The target is an alpha/beta hydrolase family protein from Sphingomonas, possibly a single domain of it, and the binder is a 123-residue nanobody.

Target sequence: MPDVYKIFIGGGGDDWFSHIVESYAEQYRKSNPTYQCPYFSWTAGSGIVSTLENAAKGSFITVIGHSYGADTAFSAIQRGRPVNTLISIDPVGRFRPAWATISGRCLTWLNVRAEPSVGNRSTDDTIASLGGKYPPPPAPGQPGAPTYALTADATHGAFSQMMRTSTSNGISGKSLLGGHGV

Starting nanobody: QVQLVETGGGLVQAGGSLRLSCAASGSISSISSMGWFRQAPGKEREFVATIFFEYGPKYYADSVKGRFTISRDNGKNMVYLQMHSLKPEDTAIYYCAAAKEGYSTSYRERFYWGQGTQVTVSS

Predicted structure:
Amino acid sequence: MPDVYKIFIGGGGDDWFSHIVESYAEQYRKSNPTYQCPYFSWTAGSGIVSTLENAAKGSFITVIGHSYGADTAFSAIQRGRPVNTLISIDPVGRFRPAWATISGRCLTWLNVRAEPSVGNRSTDDTIASLGGKYPPPPAPGQPGAPTYALTADATHGAFSQMMRTSTSNGISGKSLLGGHGV
Amino acid sequence: QVQLVETGGGLVQAGGSLRLSCAASGSISSISSMGWFRQAPGKEREFVATIFFEYGPKYYADSVKGRFTISRDNGKNMVYLQMHSLKPEDTAIYYCAAAKEGYSTSYRERFYWGQGTQVTVSS
């Protein structure tokens, strides 16, 4: 059986205080003890690329990034090897990713954006909307597009909620995370 | 390996100010963020503030927002915590921390730690 990697990349502050992505990865790892489920800070790009390059040929690789961690995921895929699944949750970063390269190096790519309604807004959403965002990737069906694109009525920090946000056919970050060569 | 040394702690009256400094040495090119935790007697160590070297984002615990400012020098070897409007509740040992890269299963194993510096705020 090929090795299964689920690589989780936390956003700003995740490794210092919020631990939202880290805690999700820990719970997932406990439920899936035969998978390799490392957690990385968004600042650990070299370690992520090394993990991708050291994975045995034929490994099933999923990369999950939130906020600045999604931007790091994009960079790592541009620098490293193709992956089976990319889950990018409300990406934030300084430099526009090379969408065509990312699309061409992922078998499946789900992108989820946080767009909270007025009643669901928080200070985190105001800061995220004002800083570090780049234009979204092309719409599905266009060159360089993700396979699935979702908008969630969620705050920027609501990682678990955005992982559960799904298409009408039940495709979500959570459902894609369960894949290992199906 | 990275060594961290804190200075600037002391006794101060409520409403006063202090500036903590943290000097990093050793393999500092592997550090991407530095920050501060604190531990009051009988309590768990808690996050205070962090600064990321790349692009410079800063984060603060809610209890210190607006009163504390984290900063660093351009050489990436000194981090400062400027504390204003100090309260008796800020009394603690303040620890400098520097984040390691890579995978970690333990909160404490994720960081290099300093020895701590005592801050005491009298009423």
């Amino acid at each position: 059986m090929p090795d299964v990697y689920k690589i989780f990349i936390g956003g700003g502050g995740d490794d210092w205080f919020s631990h939202i992505v880290e805690s999700y990865a820990e719970q997932y790892r406990k439920s899936n003890p035969t998978y390799q489920c490392p957690y990385f800070s968004w600042t650990a790009g070299s370690g992520i690329v090394s993990t991708l390059e050291n994975a045995a040929k034929g490994s099933f690789i999923t990369v999950i990034g939130h906020s600045y961690g999604a931007d790091t995921a994009f960079s790592a895929i541009q620098r490293g090897r193709p992956v089976n699944t990319l889950i990018s949750i409300d990406p934030v970063g300084r430099f526009r990713p090379a969408w065509a390269t990312i699309s061409g190096r992922c078998l499946t790519w789900l992108n989820v954006r946080a767009e909270p309604s007025v009643g669901n807004r928080s200070t985190d959403d105001t800061i995220a909307s004002l800083g570090g965002k780049y234009p979204p990737p092309p719409a599905p069906g266009q060159p360089g597009a993700p396979t699935y694109a979702l908008t969630a009525d969620a705050t920027h920090g609501a990682f678990s909620q955005m992982m559960r946000t799904s298409t009408s056919n039940g495709i979500s970050g959570k459902s894609l995370l369960g894949g290992h060569g199906v | 390996q990275v060594q961290l040394v804190e200075t600037g702690g002391g006794l101060v009256q409520a409403g006063g100010s202090l500036r903590l400094s943290c000097a990093a040495s050793g393999s500092i090119s592997s550090i991407s963020s530095m920050g501060w935790f604190r531990q009051a007697p009988g309590k768990e160590r808690e996050f205070v503030a962090t600064i990321f070297f790349e692009y410079g984002p800063k984060y603060y615990a809610d209890s210190v927002k607006g009163r504390f400012t984290i900063s660093r020098d351009n050489g990436k070897n000194m981090v400062y915590l400027q504390m204003h409007s100090l309260k008796p509740e800020d009394t603690a040992i303040y620890y400098c921390a520097a984040a390691k890269e890579g995978y970690s299963t333990s909160y404490r194993e994720r960081f290099y730690w300093g020895q701590g510096t005592q801050v005491t705020v009298s009423s």

The target site includes the stretch from G11 to F17, helical E22 and R29, a strand and its flanking loops from C37 to A44, and Y68, R94, F95 and I127. Target W16 is surrounded by binder S33, F37, F47, T50, F52, A97, A99 and F111. Numbering runs sequentially along each chain, not by an antibody scheme.

All structures and outcomes are computed rather than measured, with each mutation's effect inferred from how a model rates the predicted interface. Each step mutates the best design so far, the incumbent.

## Step 1

Problem: What follows from Y to G at position 55 and Y to R at position 59, both in CDR2?

Solution: Predicted affinity falls sharply. Binder Y55 rests against target W42, R94 and F95, and Y59 against target G12 and F17. The variant cannot be placed reliably, plausibly because both aromatic surfaces are gone.

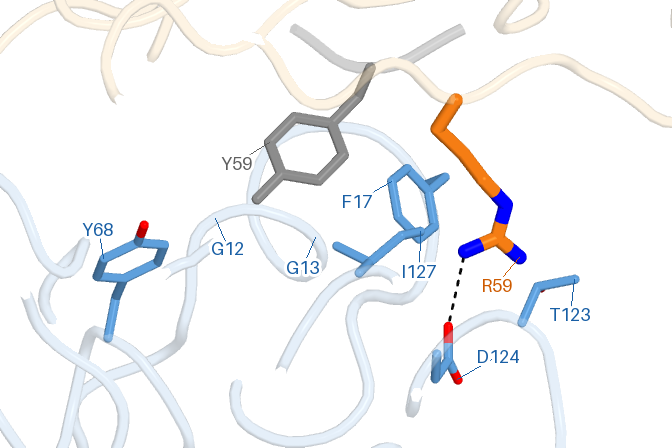
Y to R at position 59 near target G12 and F17, with the old side chain gray, the new one orange and target residues blue. The close-ups each come from a single predicted structure, whose polar contacts are dashed; only those that persist from model to model count as bonds in the text.

## Step 2

Problem: How does CDR3 respond to Y to D at position 103 and S to R at position 104?

Solution: The variant scores far above the incumbent and replaces it. The old residues only graze the target. Now D103 lies against target P38 and F40 and hydrogen-bonds to the Y39 backbone, while R104 pairs backbones with target Y39 and forms a salt bridge with target D15. Strand pairing and complementary charge probably both help, though neither mutation is tested alone.

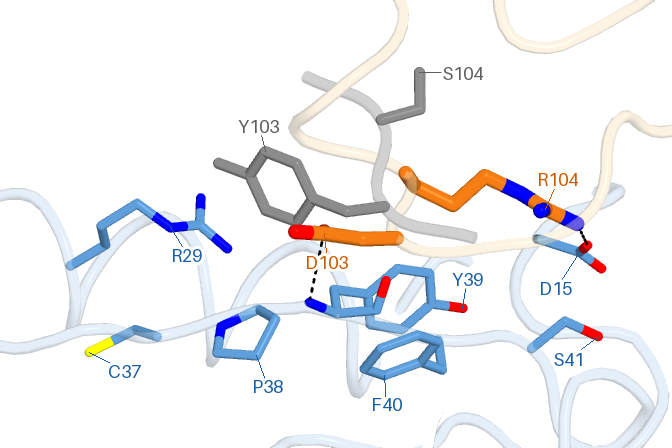
Y to D at position 103 and S to R at position 104, beside target D15, P38, Y39 and F40.

## Step 3

Problem: What comes of G to I at position 35 in CDR1 and A to Y at position 97 in CDR3?

Solution: The predicted loss is large. Binder G35 skims target W16 and A97 touches it. No dependable binding geometry emerges afterward, suggesting that the added bulk fills space the tryptophan needs.

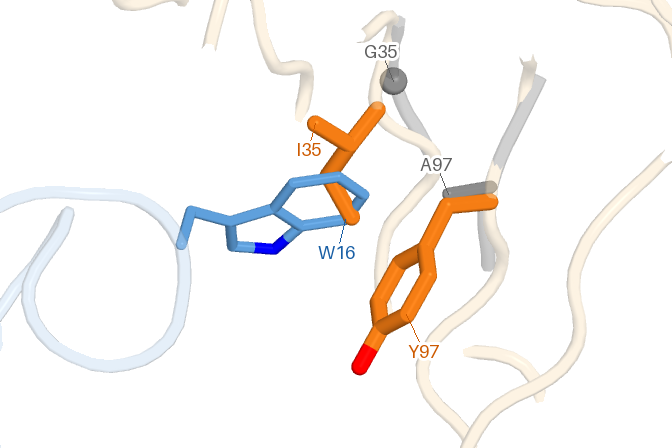
G to I at position 35 and A to Y at position 97 around target W16, overlaid on the earlier pose.

## Step 4

Problem: How do Y to S at position 59 and A to V at position 97 fare?

Solution: They score far below the incumbent. Binder Y59 covers target G12, F17 and I127, and A97 borders target W16. The variant's placement is uncertain, but serine may leave a gap, and branched valine may crowd the tryptophan.

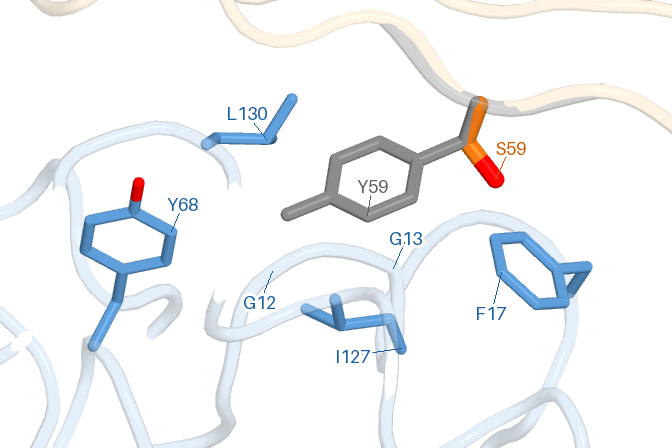
Y to S at position 59, overlaid on the earlier pose near target G12, F17 and I127.

## Step 5

Problem: What do E to A at position 101 and D to G at position 103 do to CDR3?

Solution: Predicted affinity falls steeply. Alanine cannot keep E101's hydrogen bond to target T43. Glycine gives up D103's packing and its bond to the target Y39 backbone. Binder R110 gains contacts with target D15 and H19, apparently without compensating.

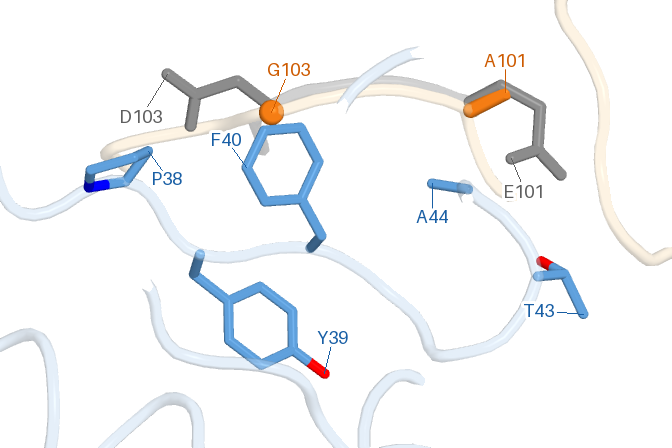
E to A at position 101 and D to G at position 103, near target Y39, F40 and T43.

## Step 6

Problem: Where do Y to M at position 55 and G to K at position 102 rank?

Solution: They score below the incumbent. M55 keeps target W42 and R94 and trades F95 for Y68. G102 brushes target Y39, F40 and A44, whereas K102 finds no stable partner. Neighboring D103 and R104 lose contacts along the target strand, so replacing the flexible glycine may distort CDR3.

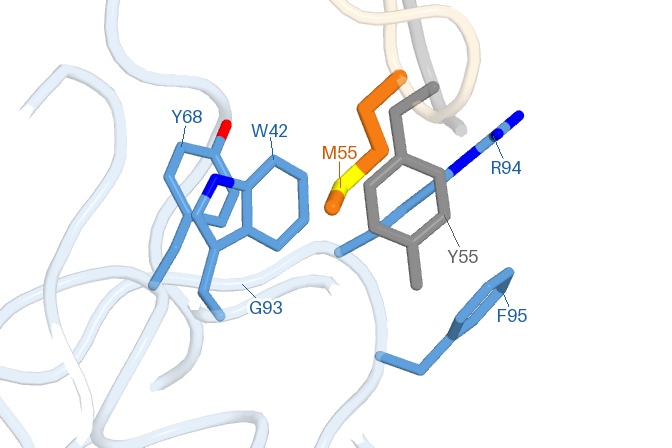
Y to M at position 55, among target W42, Y68, R94 and F95.

## Step 7

Problem: What happens with F to V at position 52 in CDR2 and F to I at position 111 in CDR3?

Solution: A large predicted loss results. Both rings press against target W16, and F52 also meets target G12, W42 and T43. The variant has no convincing fit, perhaps because smaller, branched side chains enclose the tryptophan poorly.

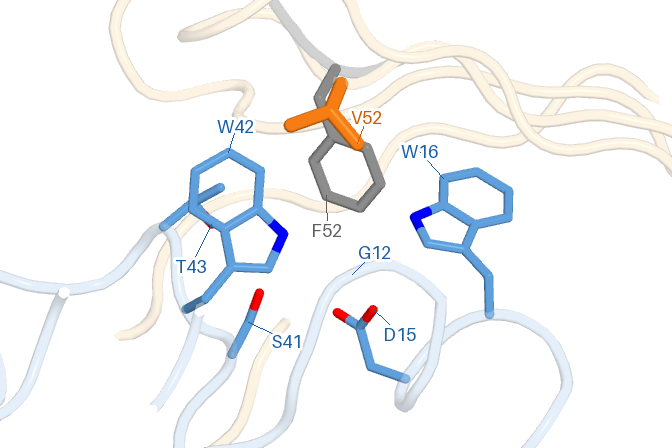
F to V at position 52, overlaid on the earlier pose near target G12, W16, W42 and T43.

## Step 8

Problem: How do E to I at position 54 in CDR2 and A to Y at position 99 in CDR3 perform?

Solution: Predicted affinity falls. Position 54 keeps target W42 and adds T43, while position 99 keeps target W16 and adds D15 and S41. However, binder R104 loses its salt bridge to target D15 and its backbone bond to target Y39. The new packing may displace more valuable polar contacts.

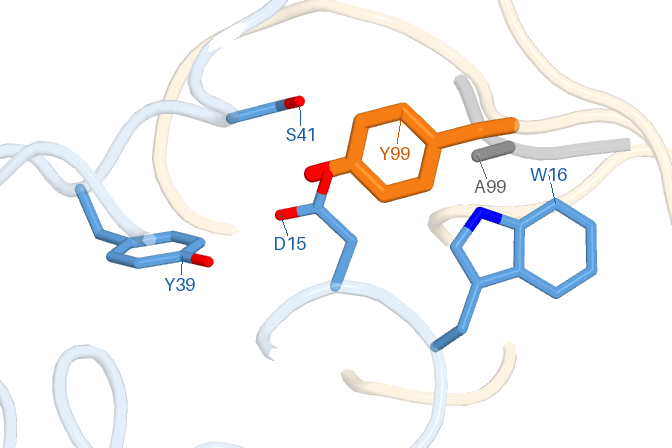
A to Y at position 99, beside target D15, W16, Y39 and S41.

## Step 9

Problem: What results from Y to F at position 55 and D to G at position 103?

Solution: The pair brings a predicted loss. F55 retains target R94 but leaves W42 and F95, and G103 makes only glancing contact with the target strand that D103 holds. Either mutation could be responsible.

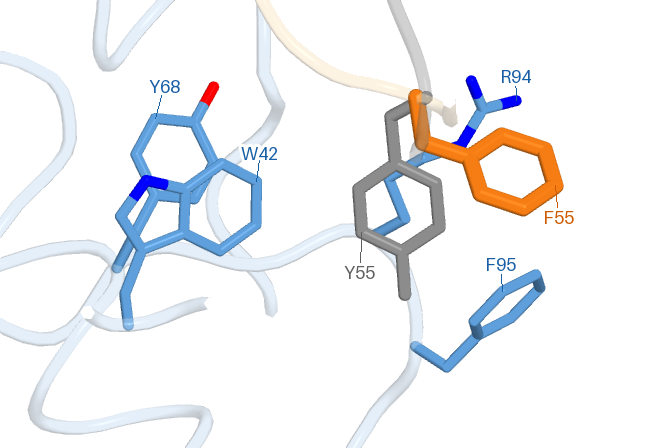
Y to F at position 55, near target W42, R94 and F95.

## Step 10

Problem: How does CDR2 respond to F to Y at position 52 and E to R at position 54?

Solution: Predicted affinity rises, and both mutations are kept. Y52 preserves the ring's contacts and adds hydrogen bonds to target D15 and the G13 backbone. R54 leans on target W42, as the glutamate does. The added hydroxyl is a plausible cause, though arginine also suits an aromatic neighbor.

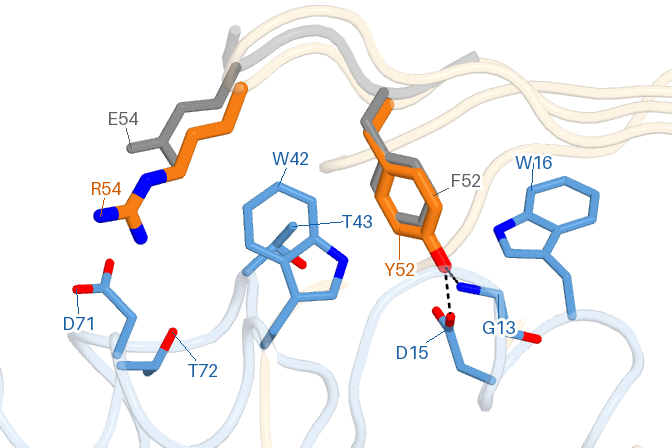
F to Y at position 52 and E to R at position 54, with target G13, D15, W16 and W42.

## Step 11

Problem: What is the effect of Y to Q at position 59 and E to D at position 101?

Solution: The variant scores below the incumbent. Q59 keeps target F17 and bonds to the G13 backbone but leaves G12, while binder Y52 loses packing against target G13, D15 and W16. The shorter D101 drops faint contacts with target T43 and A44. One new hydrogen bond seems insufficient to offset looser packing.

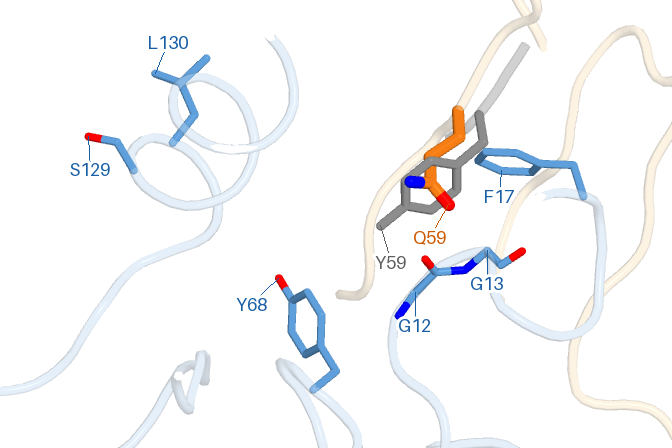
Y to Q at position 59, near target G12, G13 and F17.

## Step 12

Problem: Where do Y to G at position 55 and D to G at position 103 rank?

Solution: They score about level with the incumbent, which stays. Position 55 loses packing against target W42, Y68, R94 and F95, and position 103 against target P38 and F40. New contacts, including binder T105 with target R29 and binder Y107 with target E22, may compensate, but do not clearly explain the tie. The result points toward positions 59 and 101 in steps 1 and 5, although the incumbent differs.

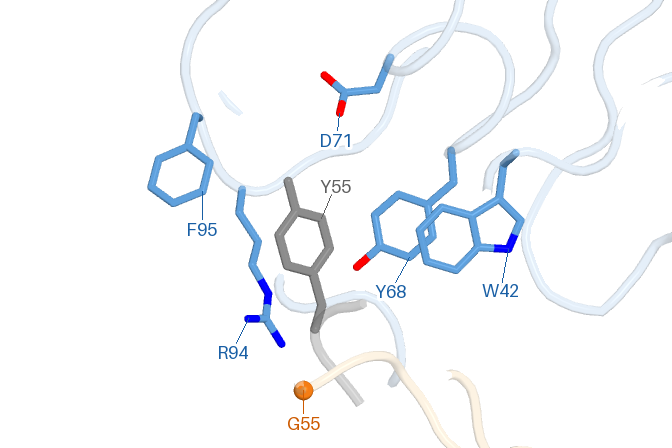
Y to G at position 55, near target W42, Y68, R94 and F95.

## Step 13

Problem: What do A to P at position 99 and R to K at position 110 do to CDR3?

Solution: They bring a predicted gain and join the incumbent. Proline keeps alanine's contact with target W16 and may stiffen the loop. Position 110 gives up its salt bridge to target E22. Binder R104 moves its own salt bridge from target D15 to E22 and bonds to the D15 backbone, while binder E101 bonds to target T43. The benefit may lie in this rearrangement.

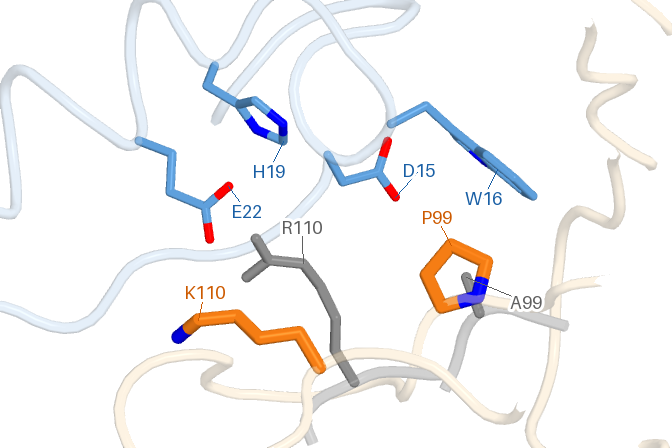
A to P at position 99 and R to K at position 110, with target D15, W16 and E22.

## Step 14

Problem: How do Y to D at position 59 and A to M at position 97 fare?

Solution: Predicted affinity falls a long way. D59 touches target F17 but loses G12 and I127, putting a charge on a largely nonpolar patch. M97 still meets target W16, though its bulk may strain the fit.

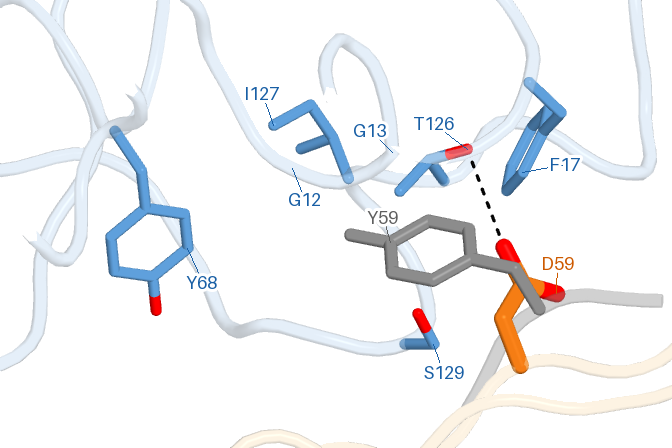
Y to D at position 59, near target G12, F17 and I127.

## Step 15

Problem: What follows from Y to V at position 59 and F to A at position 111?

Solution: The variant scores far below the incumbent. It lacks one ring covering target G12, F17 and I127 and another flanking target W16, and no trustworthy complex emerges. Nonpolar character without enough size is apparently inadequate at one or both positions.

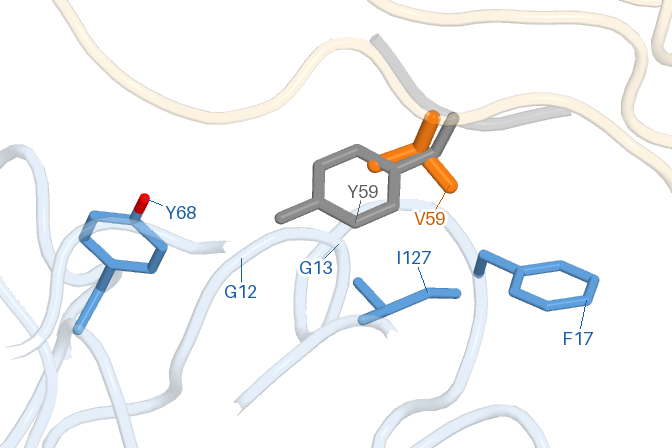
Y to V at position 59, near target G12, F17 and I127.

## What this target wants

The best design carries the mutations of steps 2, 10 and 13. It scores far above the start, and its interface is confidently predicted.

Final nanobody: QVQLVETGGGLVQAGGSLRLSCAASGSISSISSMGWFRQAPGKEREFVATIYFRYGPKYYADSVKGRFTISRDNGKNMVYLQMHSLKPEDTAIYYCAAPKEGDRTSYREKFYWGQGTQVTVSS

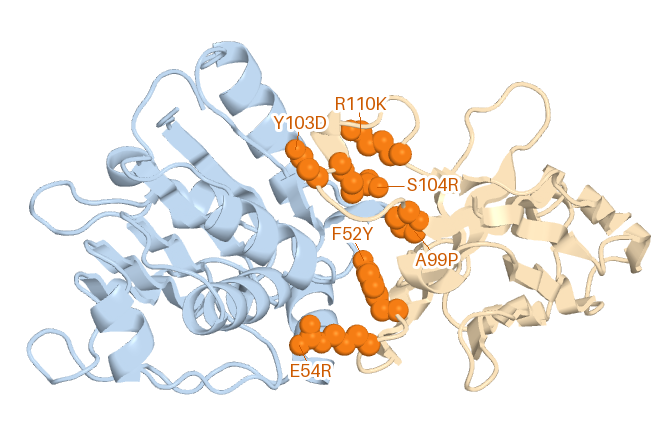
The final complex, with the target pale blue, the binder pale orange and side chains that differ from the start as orange spheres.

Because mutations come in pairs, preferences at single positions remain inferences. The predictions favor a snug pocket for target W16, with aromatic walls at binder positions 37, 47, 52 and 111, hydrogen bonds from S33 and T50, and compact residues at 35, 97 and 99. They also favor tyrosine at 52, reaching target G13 and D15, and at 59, covering target G12, F17 and I127.

In CDR3, they favor glutamate at 101 bonding to target T43, glycine at 102, and D103 with R104 along target Y39, the arginine reaching acidic D15 or E22 on the target. Binder Y55 and D103 appear dispensable in at least one setting. The predictions disfavor crowding the W16 pocket, shrinking its aromatic walls, replacing binder Y59, and adding bulk that loosens CDR3 from the target strand.